Interviewer: The target is the nicotinamide-nucleotide amidohydrolase PncC from Planctomycetota: MIPLAQRVADRLTEQQTKIVFAESCTAGLVAATLASIPGISRWLCGSVVTYRESMKRVWLGVDEADLLRFTAVSPPVTEQMAAGVLGKTGDADLAAAITGHLGPDAPPELDGIVFVSIARRRSDGSLEIETSRHQLKTATRTDRQREAVDCLLADLLKRL

The starting design is a minibinder of 82 residues: NVSIIVDVTAEGVVIKTRLAPGMKYTFIDPEDYVRIYAIIDANVAGADPDLLARGKRSRLRIDLVDGRLTHSTSLSDADDPD

This is the structural model for those sequences.
Amino acid sequence: MIPLAQRVADRLTEQQTKIVFAESCTAGLVAATLASIPGISRWLCGSVVTYRESMKRVWLGVDEADLLRFTAVSPPVTEQMAAGVLGKTGDADLAAAITGHLGPDAPPELDGIVFVSIARRRSDGSLEIETSRHQLKTATRTDRQREAVDCLLADLLKRL
Amino acid sequence: NVSIIVDVTAEGVVIKTRLAPGMKYTFIDPEDYVRIYAIIDANVAGADPDLLARGKRSRLRIDLVDGRLTHSTSLSDADDPD
Repeated sequence: MIPLAQRVADRLTEQQTKIVFAESCTAGLVAATLASIPGISRWLCGSVVTYRESMKRVWLGVDEADLLRFTAVSPPVTEQMAAGVLGKTGDADLAAAITGHLGPDAPPELDGIVFVSIARRRSDGSLEIETSRHQLKTATRTDRQREAVDCLLADLLKRL
Repeated sequence: NVSIIVDVTAEGVVIKTRLAPGMKYTFIDPEDYVRIYAIIDANVAGADPDLLARGKRSRLRIDLVDGRLTHSTSLSDADDPD
């Protein structure tokens, strides 16, 4: 079984796709996981770690009213993170963003919930964003953080 | 213009958003987002789990054009293209 990150890197290479990330709960671990793979520098543009809610607004232009109404762990905020980082990275073909509650003190209905948004610009100039919701199956915060990275990488494989 | 497709299958919920050329995602009015996500939440809650388990897909389409929001729901096989 080829590791998930290697499979993503292989698909980026096959498709000649440059990717940029916007990370919250994973705190840069998505980019770090991919960075371990030789040759990834041709495809990995970078990652913006918007750990605090204010950085989502300041760095990526996430709407403050949406942060208040939907909170950070939500489809609208995650979609705006992906769109924002893509818009700021002229070289990127694709962006992926992730938010999530890793616990243990998360709201009960959101405990272990992760949103992944993948954004790309189509040839006609339209912007398409696909957002998926995941329930993390592991229990500890450290295991959940790794599982969240894997959710994003798996979603990427479906789009690559 | 904004077009949103929400697919509910046995595998979960996927939201696909398309913004017209030149439109930035951050220009969607927050009040429109509230209306949109209320519609999405109701559609997800109303999806029949027995039909999903049999390989059906519930598809919600939402269009926001010049401030006017319309939506509809359809049922099809989960792997059926548009």

Where do they meet?

Designer: The structures and binding outcomes here all come from a predictive model, not from measurement. The binder's second strand pairs with a target strand, with backbone hydrogen bonds from binder I15, T17 and L19 to target T131, I129 and L127. Alongside, the binder's first helix and loop residue Y25 cover a helical patch of the target that includes D66, R69, F70, P75, P76 and E79.

Interviewer: Taking the best design so far as the baseline, what does the binder swap P30Y do?

Designer: The modelled interaction gets much weaker. P30, in the binder's first helix, rests against target A65, and with tyrosine there is no reliable binding pose. The large ring may not fit where the compact proline does.

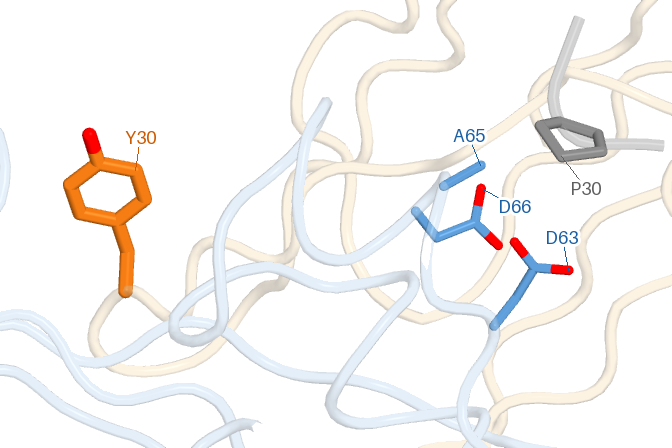
P30Y overlaid on the baseline pose, with the old side chain gray, the new one orange, and target D63, A65 and D66 blue. In every panel, a dashed line is a polar contact in that particular model; the text follows the consensus of the predictions, so the two can differ.

Interviewer: What about K16M with A20V?

Designer: That mutant is computed to be highly unfavorable. Strand residue K16 lies against target E130, while loop residue A20 only grazes target S126. Afterward the binder's placement is uncertain. Losing a positive charge beside glutamate could matter, but neither swap is isolated.

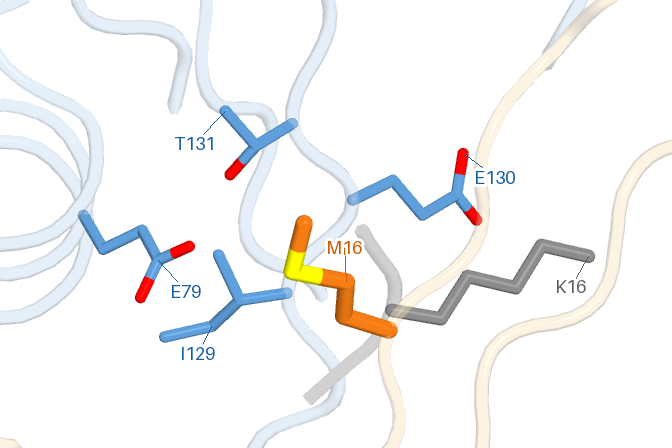
K16M with target E79, I129, E130 and T131.

Interviewer: And P21I?

Designer: The predicted effect is strongly negative. P21, in the loop after the pairing strand, nestles against target D124, G125 and S126. Isoleucine leaves no convincing complex, perhaps because proline's ring holds that loop in shape.

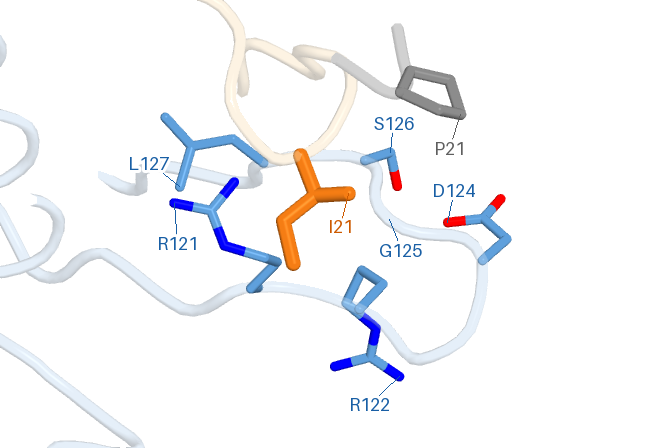
P21I overlaid on the baseline pose, near target D124, G125 and S126.

Interviewer: How do T17V and P30T fare together?

Designer: They are computed to be very unfavorable. The baseline has T17's backbone bonded to target I129 and P30 touching target A65; the mutant has no dependable pose. Valine generally suits strands, so I suspect the lost proline, though the pair cannot establish that.

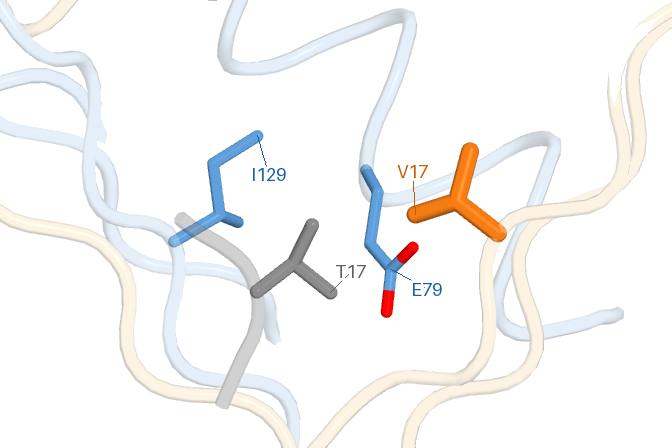
T17V overlaid on the baseline pose, beside target E79 and I129.

Interviewer: What happens with V14S and A20K?

Designer: The modelled interaction gets weaker. Strand position 14 trades packing against target E130 for a hydrogen bond, and position 20 still just brushes target S126. Binder Y33 gains a hydrogen bond to target E79, but binder R18 loses its bonds to target D124 and S126, and binder Y37 leaves target F70. Those losses may outweigh the gains.

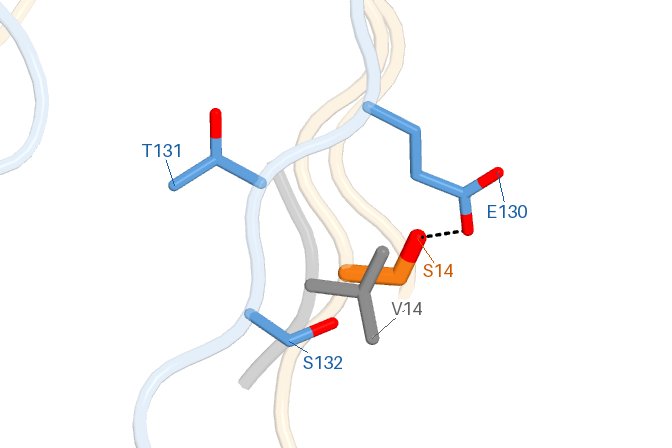
V14S with target E130, T131 and S132.

Interviewer: And R18Y with P21L?

Designer: The predicted effect is sharply negative. On the binder strand, R18 forms salt bridges with target D124 and E128, which tyrosine cannot make. The proline against target G125 goes too, and either change could explain why no clear pose remains.

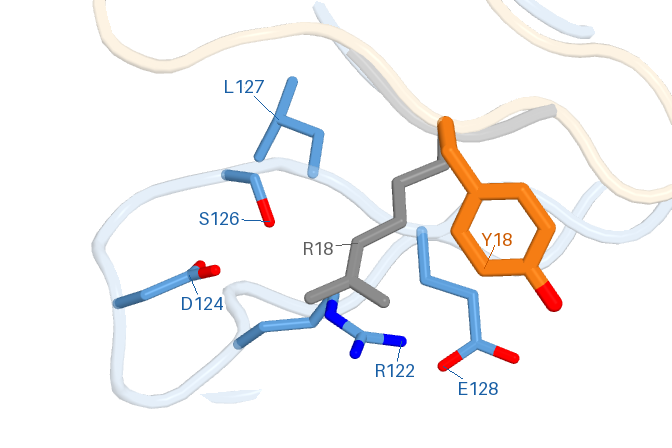
R18Y with target D124, S126 and E128.

Interviewer: What do I15E and R18E do?

Designer: The modelled interaction becomes far weaker, with no trustworthy placement. I15 offers a hydrophobic surface to target P75, and R18 complements target D124 and E128. Glutamates suit neither role and are probably repelled by this acidic surface.

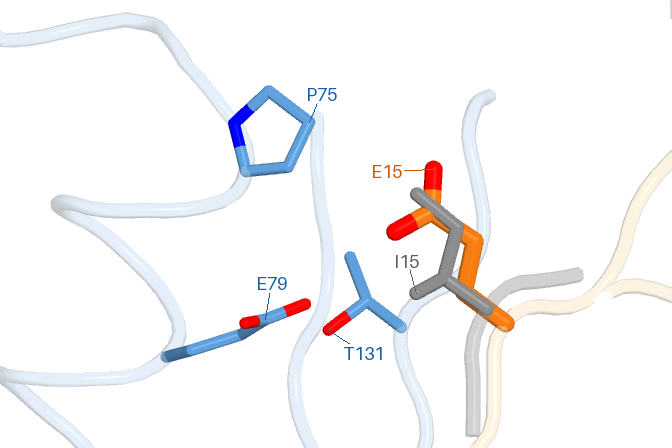
I15E with target P75, E79 and T131.

Interviewer: How about K16I?

Designer: It is computed to be strongly unfavorable. Replacing the lysine beside target E130 is enough to leave the pose unresolved. Since isoleucine is comfortable in strands, lysine's charge or flexible reach seems the likelier loss.

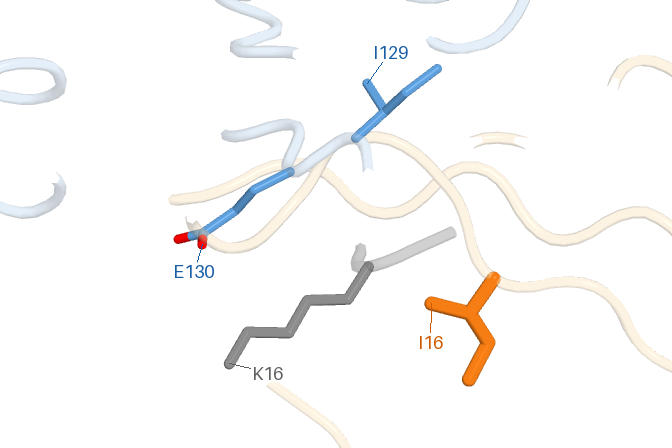
K16I overlaid on the baseline pose, beside target I129 and E130.

Interviewer: And R18S?

Designer: The predicted effect is negative. Arginine's salt bridges to target D124 and E128 vanish, along with its hydrogen bond to target S126. Serine hardly reaches target L127 and E128, suggesting that this position benefits from length and positive charge.

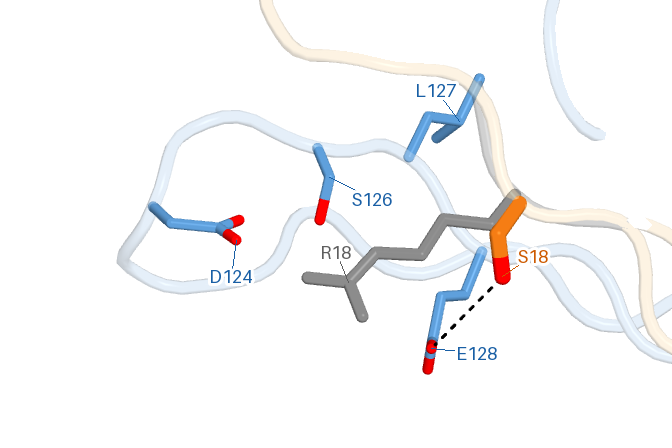
R18S with target D124, S126, L127 and E128.

Interviewer: What comes of T17L plus P21Q?

Designer: A much weaker modelled interaction. T17 pairs with target I129 and P21 meets the target turn around G125, but the mutant cannot be placed with confidence. That echoes P21I, although leucine may contribute.

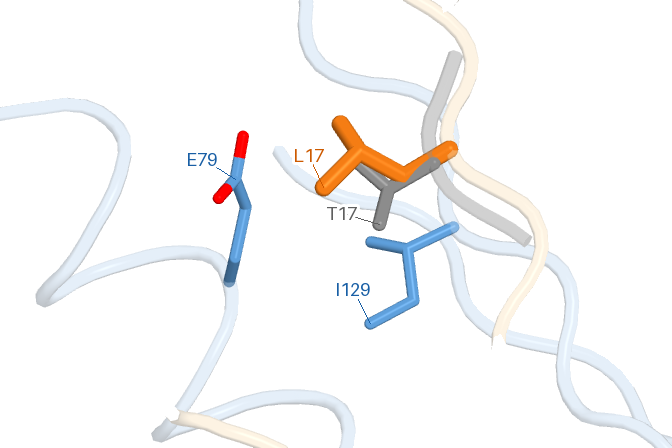
T17L with target E79 and I129.

Interviewer: What about L19P?

Designer: It is computed to be very unfavorable, and no credible pose survives. L19 both packs against target L127 and bonds to its backbone. Proline lacks an amide hydrogen and distorts strands, so it probably disrupts the pairing.

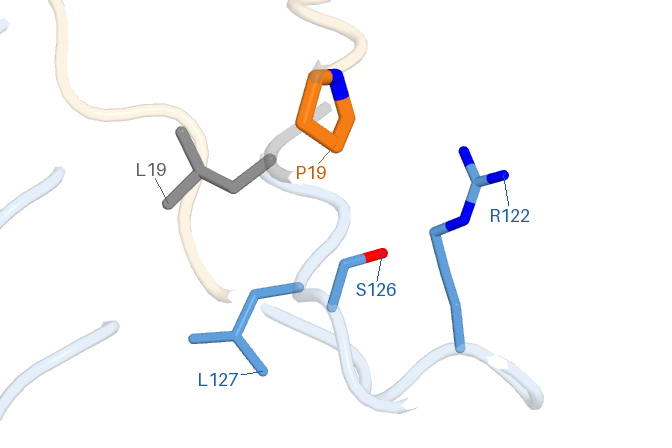
L19P with target R122, S126 and L127.

Interviewer: And P30R?

Designer: The predicted effect is heavily negative. Proline's contact with target A65 gives way to an uncertain pose, even with acidic target D63 and D66 nearby. As with tyrosine, added bulk or lost rigidity may be responsible.

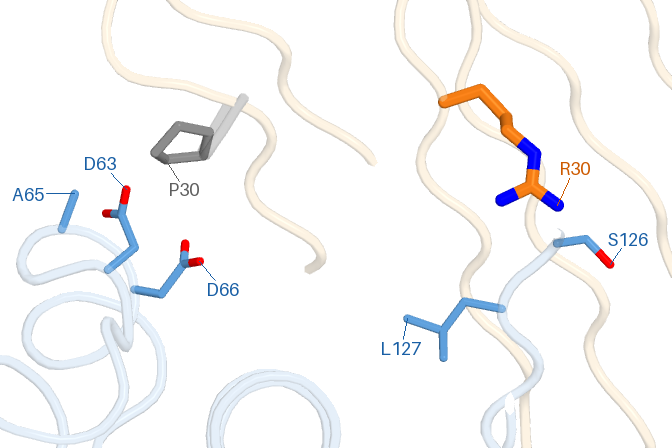
P30R overlaid on the baseline pose, near target D63, A65 and D66.

Interviewer: What does V44I do?

Designer: The modelled interaction gets stronger, and this mutant becomes the baseline. Position 44, in the binder's first helix, makes no consistent target contact with either side chain, so the contacts do not explain the gain.

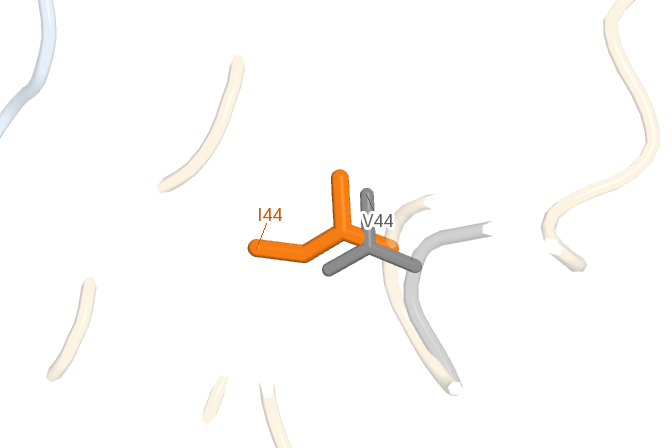
V44I, with no target residue close enough to draw.

Interviewer: How does Y33R fare?

Designer: It is computed to be favorable and joins V44I in the baseline. On the same helix, tyrosine leans on target D66 and P76, whereas arginine forms salt bridges with target D63 and D66. Matching that acidic patch appears to be worth more than the ring's packing, even though binder Y25 also loses contact with target I129.

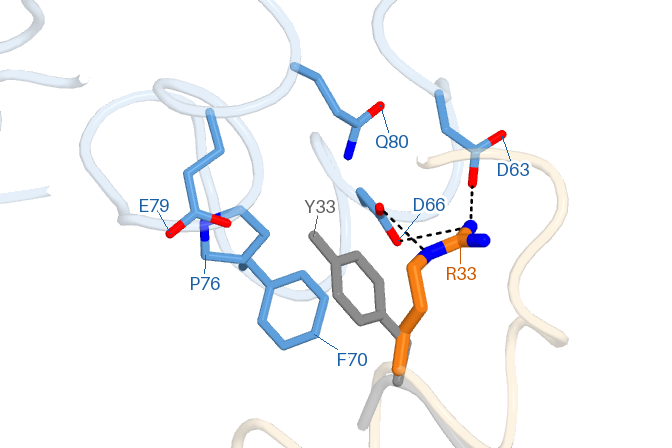
Y33R with target D63, D66, F70 and P76.

Interviewer: And K16W with T17K?

Designer: The predicted effect is strongly negative. In this baseline K16 only skims target I129 and E130, and T17 bonds to the backbone of target I129. The mutant has no settled pose. That fits the other K16 replacements, though such light contact hardly explains it and T17K may share the blame.

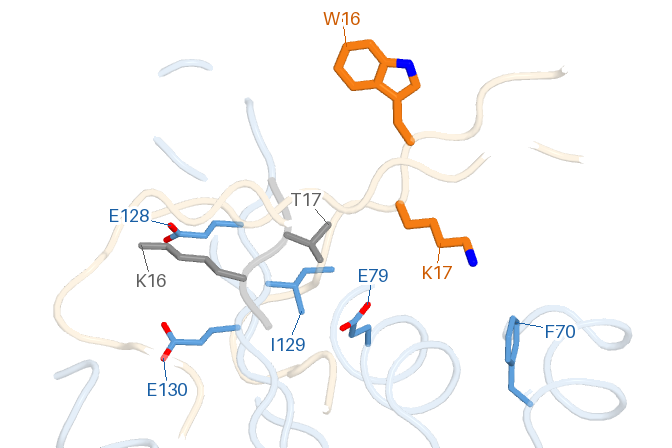
K16W and T17K overlaid on the baseline pose, near target E79, E128, I129 and E130.

Interviewer: What about T17I with F27E?

Designer: The predicted effect is positive, so both are carried forward. I17 keeps the backbone bond to target I129 and adds packing against target E79. Binder loop position 27 has no lasting target contact before or after. A larger, strand-friendly side chain at 17 is a plausible cause, but neither swap can be credited separately.

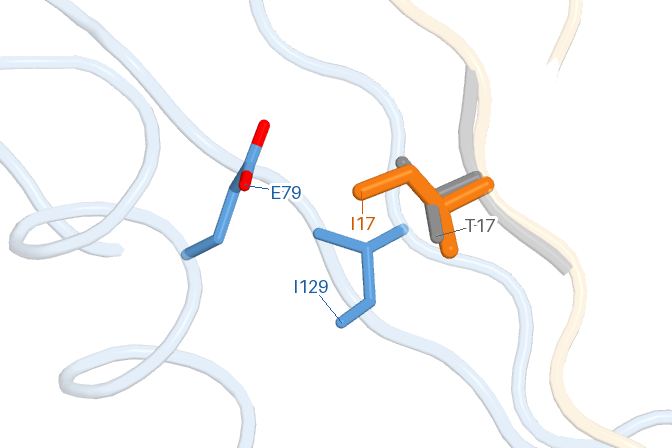
T17I with target E79 and I129.

Interviewer: How do I15K and P21V do?

Designer: The modelled interaction gets far weaker. K15 retains the backbone bond to target T131 but exchanges packing on target P75 for packing and a salt bridge with target E79. V21 touches target G125 and S126, as proline does. The new salt bridge apparently cannot make up for lost hydrophobic contact, lost loop rigidity, or both.

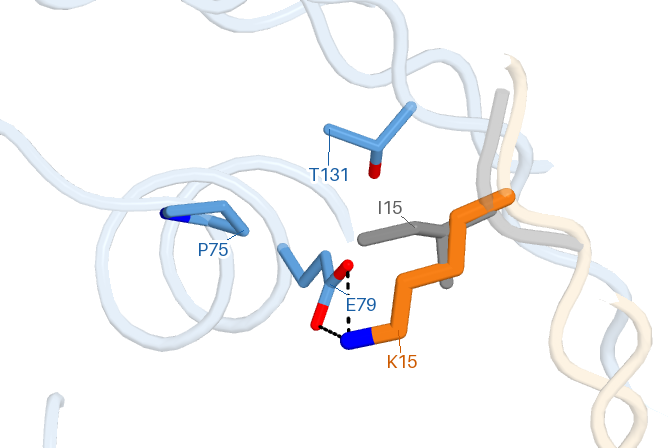
I15K with target P75, E79 and T131.

Interviewer: And V34I?

Designer: The predicted effect is about neutral, so the baseline keeps valine. Either side chain at this helix position rests on target R69. Binder K16 gains a salt bridge with target E130, without evident benefit.

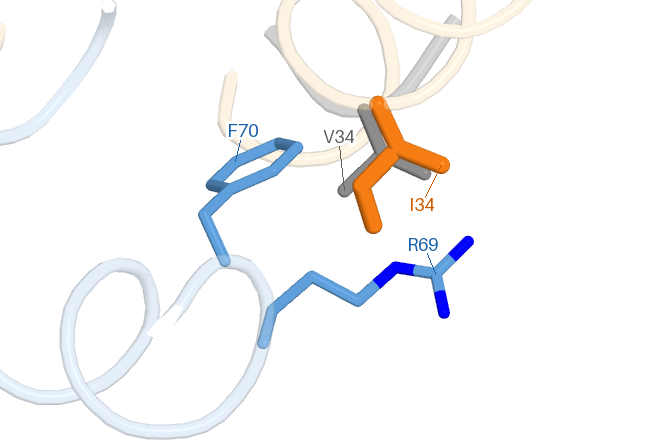
V34I with target R69 and F70.

Interviewer: Which design comes out best overall?

Designer: The one carrying T17I, F27E, Y33R and V44I. Its modelled interaction is far stronger than the starting design's, and its interface is predicted with confidence. Its sequence is: NVSIIVDVTAEGVVIKIRLAPGMKYTEIDPEDRVRIYAIIDANIAGADPDLLARGKRSRLRIDLVDGRLTHSTSLSDADDPD

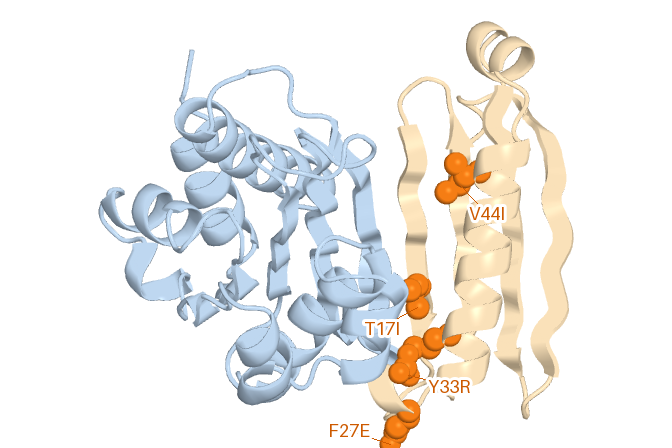
The whole final complex, with the target pale blue, the binder pale orange, and side chains that differ from the start as orange spheres.

Interviewer: So what does this target want from a binder?

Designer: The predictions favor an unbroken strand paired with target L127, I129 and T131, with hydrophobic side chains at binder positions 15, 17 and 19. Between them they favor long, positive residues: binder K16 and R18 both end up salt-bridged to target E128, although R18 also lies near the like-charged target R122.

Over the helical patch, they favor arginine at binder position 33, facing target D63 and D66, and accept valine or isoleucine at 34. Binder Y25 and Y37 provide packing and hydrogen bonds to target E79, though no swap tests them.

They also favor keeping binder P21 and P30, since every mutant lacking either is computed to be much less favorable. The things to avoid appear to be proline within the pairing strand, acidic side chains along it, and the loss of its positive charges.